# Shaping a nanobody against RSH1

The target comes from the putative chloroplastic GTP diphosphokinase RSH1 of Pentapetalae: MSSREFVDTITRDLLGSRVFVFTPGGEIKHLPKGATVIDYAYMIHTEIGNKMVAAKVNGNLVSPLHVLANAEVVEIITYNIVY

The starting nanobody is: QVQLQESGGGLVQAGGSLRLSCAASGNISNIVNMGWYRQAPGKERELVASITRVGITNYADSVKGRFTISRDNAKNTVYLQMNSLKPEDTAVYYCAADKLTLLGDDPLLEERKRYWGQGTQVTVSS

Folding the sequences together gives this model.
């Protein structure tokens, strides 16, 4: 991520247009403002969204309808585990 | 209950285009994902494209670059624009909607239910 891209990302987050979250492995994912955990699961892949049985945000179980906030670490649990 | 009504299928020559529509009605609260699946004779139903409430899209590899899913939230309708059609795209196309319902007062206990349309035939002749 270039310095300009980083500044643009922070500016969009400050204006409230997007949210960013982390995978357990530290990868950054961007979603529209208002996106929930289930939206994140579908962003990874439709089958992950369809097969999600639980989710953790910062290590705590959350509803699929939990609204994402910046810098949260999101883990999606399916019975065909995908990390 | 959610009712899904597909339209826009038909017969088209290879290389042609079709636009499918799916209107959702009934108890449409907490629909988290909608999409299109297809089933050719003797094959299993497979994902074609899906779109979430906030506009996150997914496509099967076989249709990327040719098909576009979109939604009109005011009309509770999703669309599948199908370009550069091939005979291999011949199938019955089904609209699907995924709805979350909470079980009691615990937000961690929910039921996921998928609703299907009746299907619309798409036939691509060579």

The site includes a helical stretch of the target, bearing Ile38, Asp39, Tyr42, Thr46 and Asn50, and a largely hydrophobic loop from Leu61 to Leu65. The binder's CDR2 lies along the helical stretch, while CDR3 reaches Tyr42, Asn50 and the loop. Numbering is sequential along each chain.

All structures and outcomes here are computed predictions, untested by experiment. Each candidate is built on the best design so far and compared with it.

## 1. N33Y

What does an aromatic ring, N33Y, do beside target Tyr42? Predicted affinity stays about level. Old and new side chains both rest against Tyr42, and contacts elsewhere are gained and lost. The starting design stays.

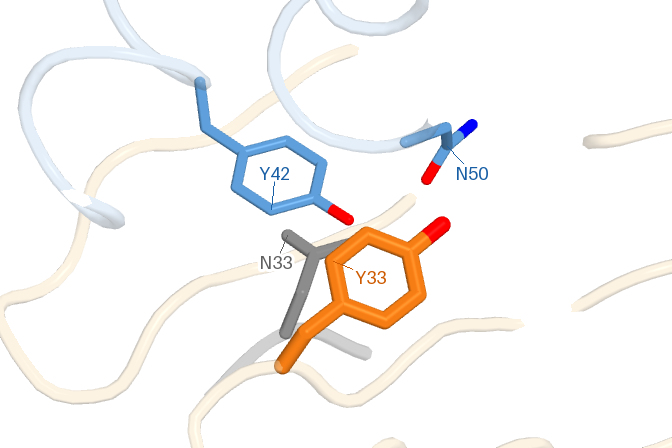
N33Y beside target Tyr42 and Asn50, with the old side chain gray, the new orange and the target blue. The close-ups each come from a single predicted structure, whose polar contacts are dashed; the description keeps to bonds found in a majority of the models.

## 2. S50Y and L100F

What about two rings, S50Y and L100F? Predicted affinity falls. Binder Ser50 ordinarily hydrogen-bonds to target Thr46, and binder Leu100 meets target Pro64 and Leu65. Either ring might crowd its neighbors, but the candidate cannot be placed reliably.

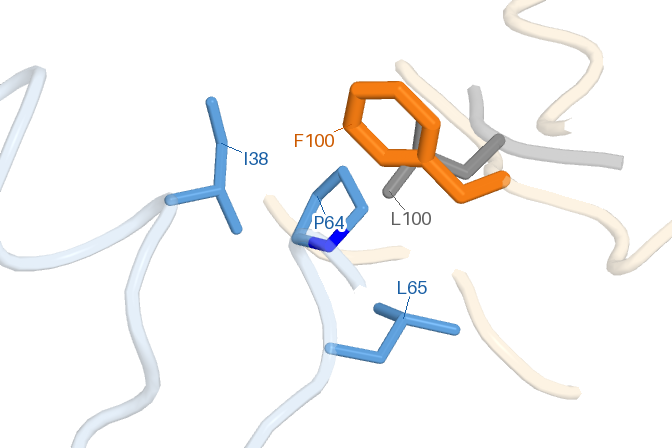
L100F with target Ile38, Pro64 and Leu65.

## 3. V32D

How does a charge in CDR1, V32D, fare? This is a poorer predicted binder, with an uncertain pose. Binder Val32 normally sits against target Ile38, so aspartate probably pays to shed water beside a hydrocarbon that offers no hydrogen bonds.

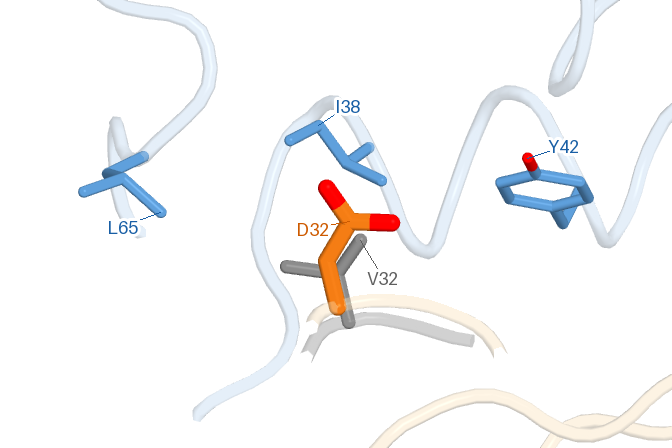
V32D with target Ile38, Tyr42 and Leu65.

## 4. N33R, V54R and R114Y

What if we combine N33R, V54R and R114Y? Predicted affinity falls sharply, and the new contacts are unclear. Originally, binder Asn33 touches target Tyr42, Val54 fits against target Ala35 and Asp39, and Arg114 hydrogen-bonds to target Asn50. Disturbing any of these could be responsible.

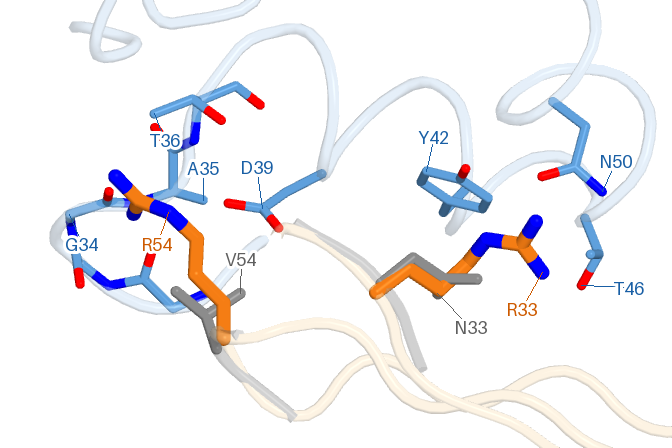
V54R and N33R, overlaid on the earlier pose, near target Ala35, Asp39 and Tyr42.

## 5. L108P

Does a more rigid residue in CDR3, L108P, matter? Predicted binding hardly changes. Proline keeps leucine's contacts with target Leu61 and Val62 and adds Ser63, suggesting a tolerant position. The mutation is not kept.

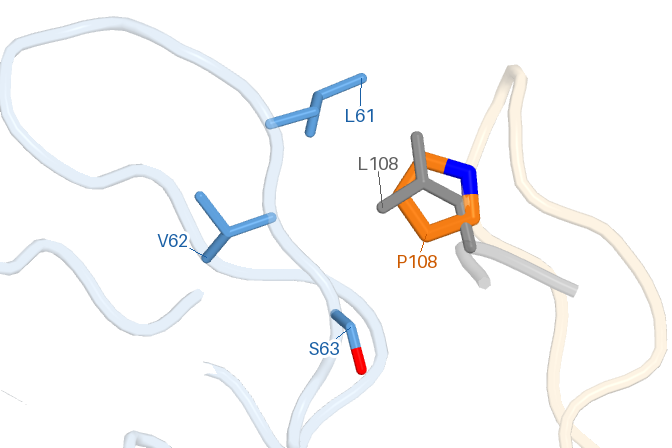
L108P with target Leu61, Val62 and Ser63.

## 6. S50T and R112G

What follows from S50T with R112G? The candidate is predicted to bind far more weakly and has no dependable pose. Threonine retains a hydroxyl that might still reach target Thr46, but glycine cannot replace arginine's side-chain hydrogen bonding. Losing the bonds to target Tyr42 and the Gly49 backbone is one plausible cause.

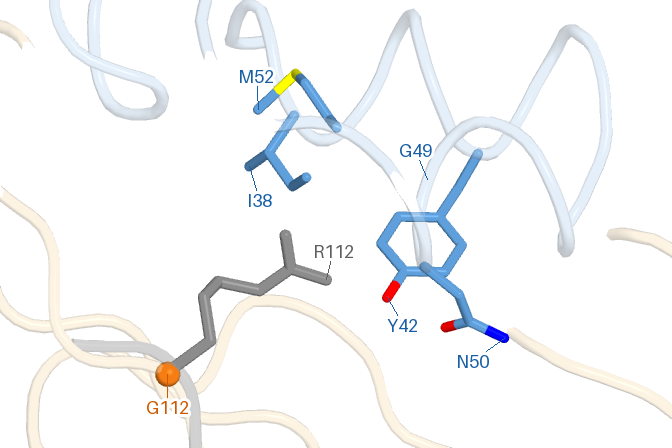
R112G with target Tyr42, Gly49 and Asn50.

## 7. R53Q, I56W and P107I

How do R53Q, I56W and P107I do together? They make a much poorer predicted binder, its placement unresolved. Glutamine lacks the charge for binder Arg53's salt bridge to target Asp39. Tryptophan may overfill Ile56's space among target Leu31, Pro32, Asp39 and Met43, whereas binder Pro107 only grazes the target.

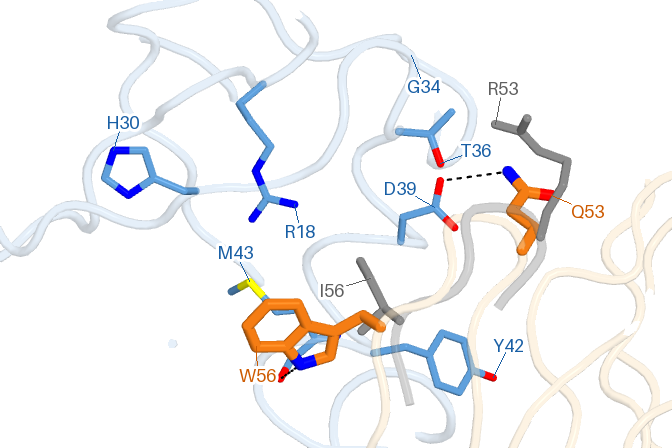
I56W and R53Q with target Gly34, Asp39 and Met43.

## 8. N30S, N33L and R112S

Where do N30S, N33L and R112S take us? Predicted affinity drops steeply, leaving no trustworthy pose. Binder Asn30 starts out peripheral and Asn33 against target Tyr42. Serine at 112 is probably too short to reproduce arginine's hydrogen bonds, though its effect is not isolated.

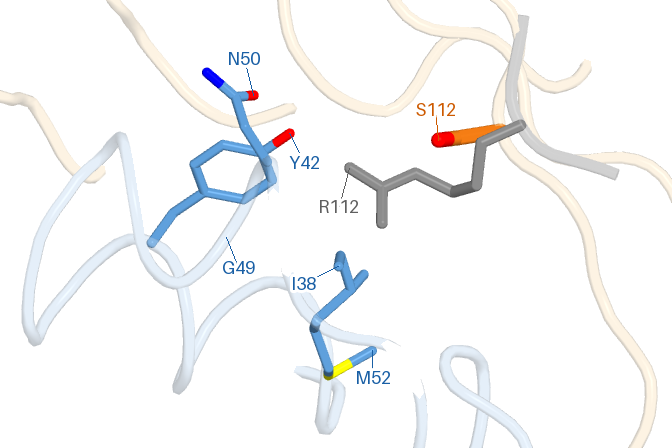
R112S, overlaid on the earlier pose, near target Tyr42 and Gly49.

## 9. T52E

What does T52E do alone? The candidate is predicted to bind much more weakly. Binder Thr52 hydrogen-bonds to target Asp39 and lies against Tyr42. The new arrangement is uncertain, but glutamate likely replaces a compact hydrogen-bond donor with a longer acid that repels Asp39.

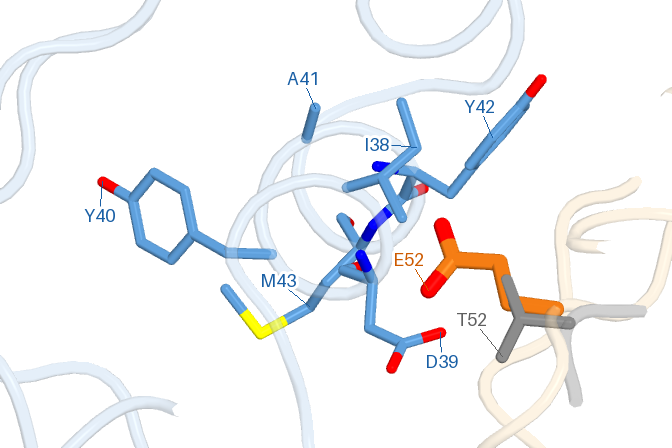
T52E, overlaid on the earlier pose, near target Asp39 and Tyr42.

## 10. N33M and R112Y

And N33M with R112Y, both beside target Tyr42? Predicted affinity falls a long way. A rigid ring may be unable to mimic arginine's bonds to target Tyr42 and Gly49, but without a reliable structure or separate mutations, methionine cannot be excluded.

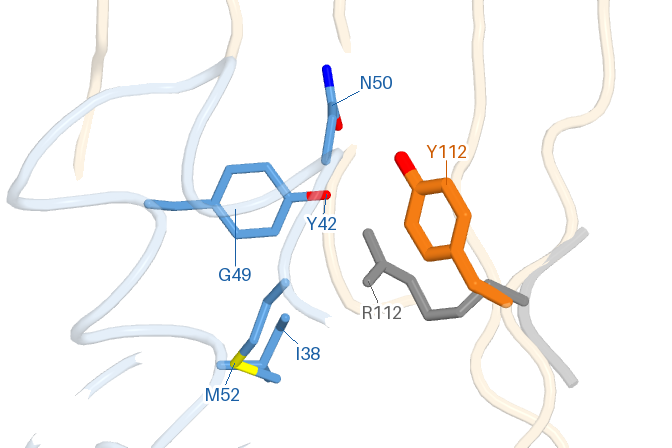
R112Y, overlaid on the earlier pose, near target Tyr42 and Gly49.

## 11. N30D and V32A

How does the design respond to N30D and V32A? It becomes a far poorer predicted binder, with no settled pose. Alanine may lose valine's packing against target Ile38, while aspartate brings charge near target Leu65, which binder Asn30 only brushes.

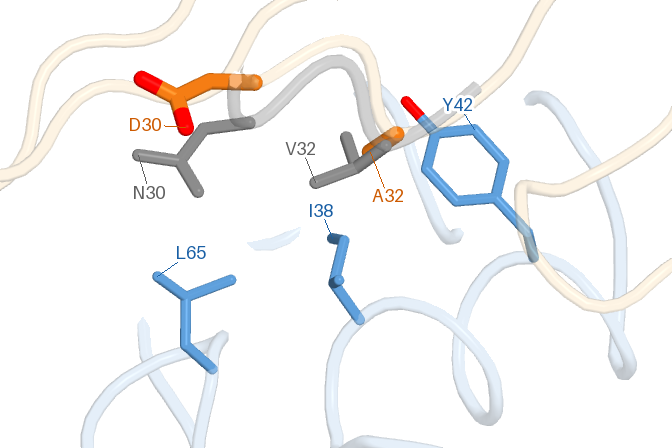
V32A and N30D with target Ile38, Tyr42 and Leu65.

## 12. V54L, P107V and L108I

What of three nonpolar exchanges, V54L, P107V and L108I? Predicted affinity falls, and the new contacts are undetermined. Shape may matter where binder Val54 meets target Ala35 and Asp39, or where Pro107 and Leu108 border the target's hydrophobic loop.

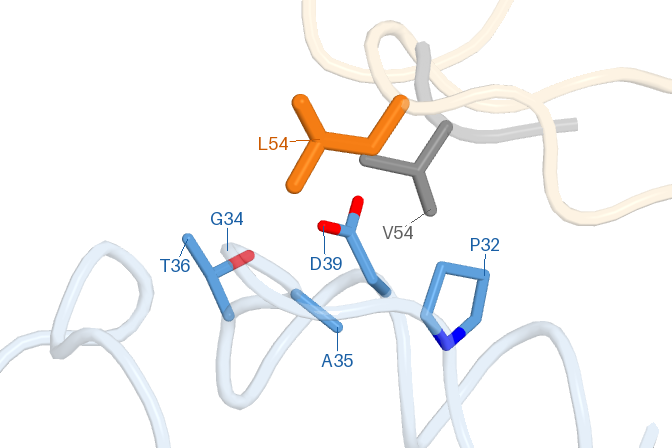
V54L with target Pro32, Ala35 and Asp39.

## 13. V32Q, V54Y and D98Y

What happens with V32Q, V54Y and D98Y? Binding is predicted to be far weaker, with no convincing pose. Larger residues replace the valines facing target Ile38 and Ala35 and the aspartate near target Tyr42, so crowding is plausible. The starting design remains the best so far.

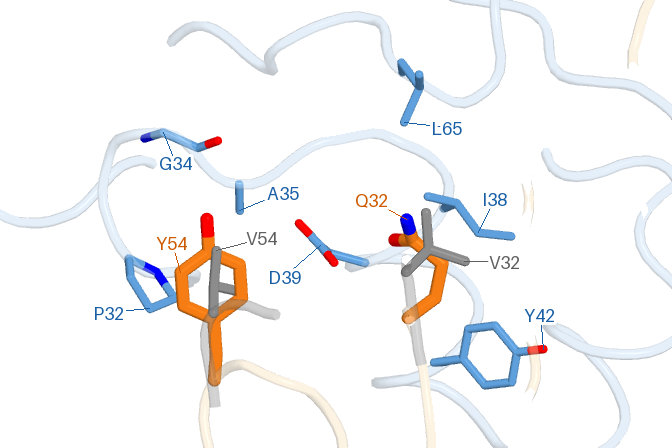
V54Y and V32Q with target Ala35, Ile38 and Asp39.

## 14. L108M

Does a flexible side chain, L108M, make a difference? Predicted affinity is essentially unchanged. Methionine keeps target Leu61 and trades Val62 for Ala54, again suggesting tolerance. Leucine stays.

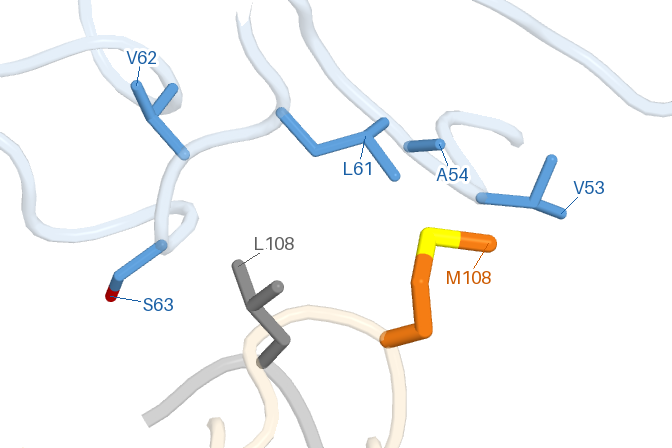
L108M with target Ala54, Leu61 and Val62.

## 15. R53K and E110F

What do R53K and E110F bring? Predicted affinity rises, and both are carried forward. Phenylalanine keeps glutamate's contact with target Pro64 and adds Val53, while binder Leu100 and Leu102 gain packing. Lysine gives up arginine's bond to the target Gly34 backbone and its salt bridge, only skimming Asp39. Hydrophobic gains may outweigh those losses, although neither mutation is tested alone.

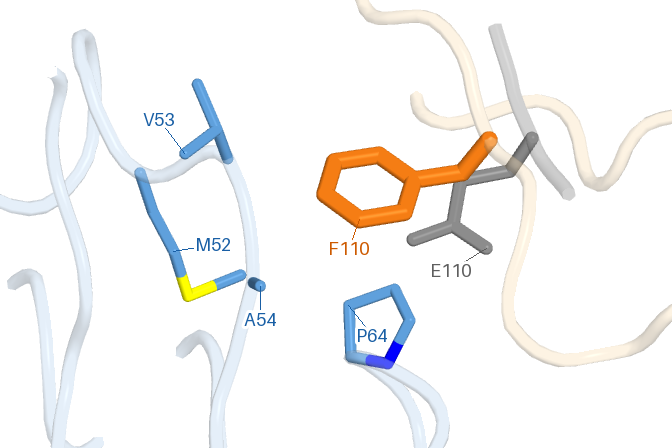
E110F with target Met52, Val53, Ala54 and Pro64.

## 16. N58D and T101I

What if we add N58D and T101I? Predicted binding holds about steady, so neither is kept. Aspartate retains asparagine's hydrogen bond to target Thr46 but loses the one to the Tyr42 backbone. Binder position 101 makes no lasting contact either way, and the recent Leu100 and Leu102 gains disappear.

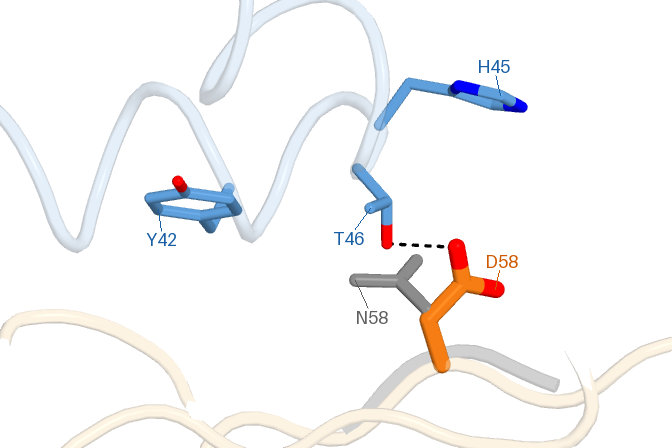
N58D with target Tyr42, His45 and Thr46.

## 17. D98V

How does removing a charge with D98V turn out? This is a better predicted binder and becomes the best design so far. Both side chains only graze target Tyr42 and Asn50, so the contacts do not explain the gain.

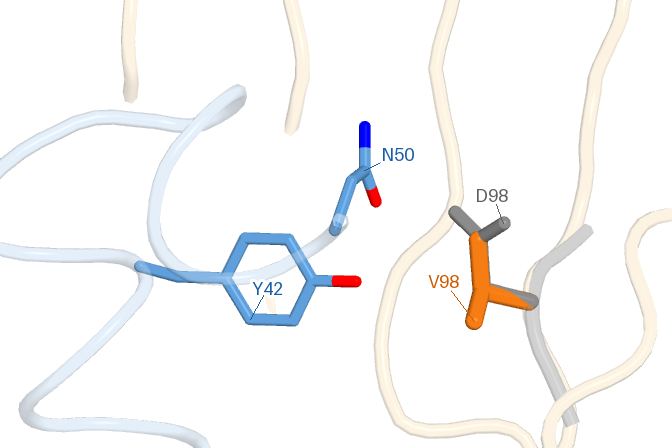
D98V with target Tyr42 and Asn50.

## 18. N58D, V98D and R112N

What comes of N58D and R112N with the reversal V98D? The candidate is predicted to bind more tightly, and all three are kept.

Beforehand, binder Arg112 bonds to the backbone of target Asn50 and Met52. Asn112 instead bonds to target Tyr42, Gly49 and Asn50. The restored Asp98 now hydrogen-bonds to and packs against target Tyr42, and binder Asp58 trades the target Tyr42 backbone for that of Thr46, keeping its bond to the Thr46 side chain. A compact amide at 112 may let this polar network form, but no single mutation can take the credit.

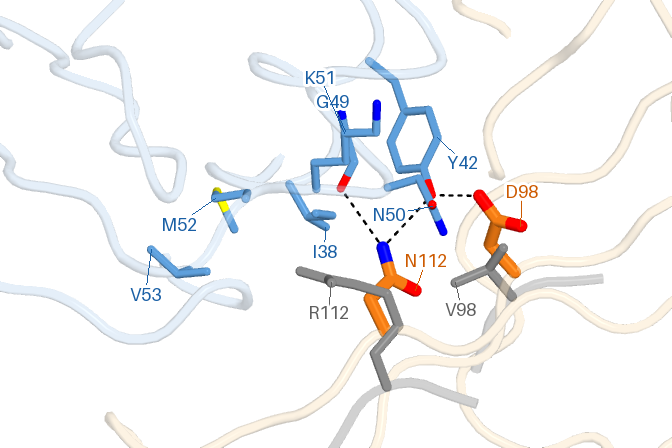
R112N and V98D with target Tyr42, Gly49 and Asn50.

## What the target wants

Candidate 18 is the best overall, a far better predicted binder than the start, with a confidently modelled interface. It carries R53K, N58D, E110F and R112N: QVQLQESGGGLVQAGGSLRLSCAASGNISNIVNMGWYRQAPGKERELVASITKVGITDYADSVKGRFTISRDNAKNTVYLQMNSLKPEDTAVYYCAADKLTLLGDDPLLFENKRYWGQGTQVTVSS

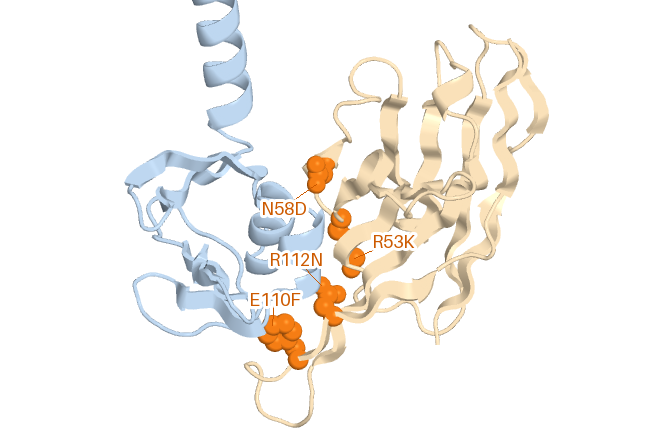
The final complex, with the target pale blue, the binder pale orange and side chains that differ from the start as orange spheres.

Along the helical stretch, the predictions favor compact binder residues. Val32 covers target Ile38, Val54 and Ile56 pack around target Pro32 and Asp39, and Thr52 hydrogen-bonds to Asp39. Binder Ser50 and Asp58 supply polar partners for target Thr46.

In CDR3, they favor hydrophobic Leu100, Leu108 and Phe110 against the target's hydrophobic loop, with proline or methionine also tolerated at 108. Around target Tyr42 they favor hydrogen bonding, supplied together by binder Asp98 and Asn112, although valine does better than aspartate at 98 alongside Arg112. Binder Tyr37 and Arg114 engage target Glu47.

The clearest things to avoid are acids at binder positions 32 and 52. Bulkier residues at 50, 54 and 56, and glycine, serine or tyrosine at 112, also accompany weaker predicted binding, though that evidence comes only from combined mutations.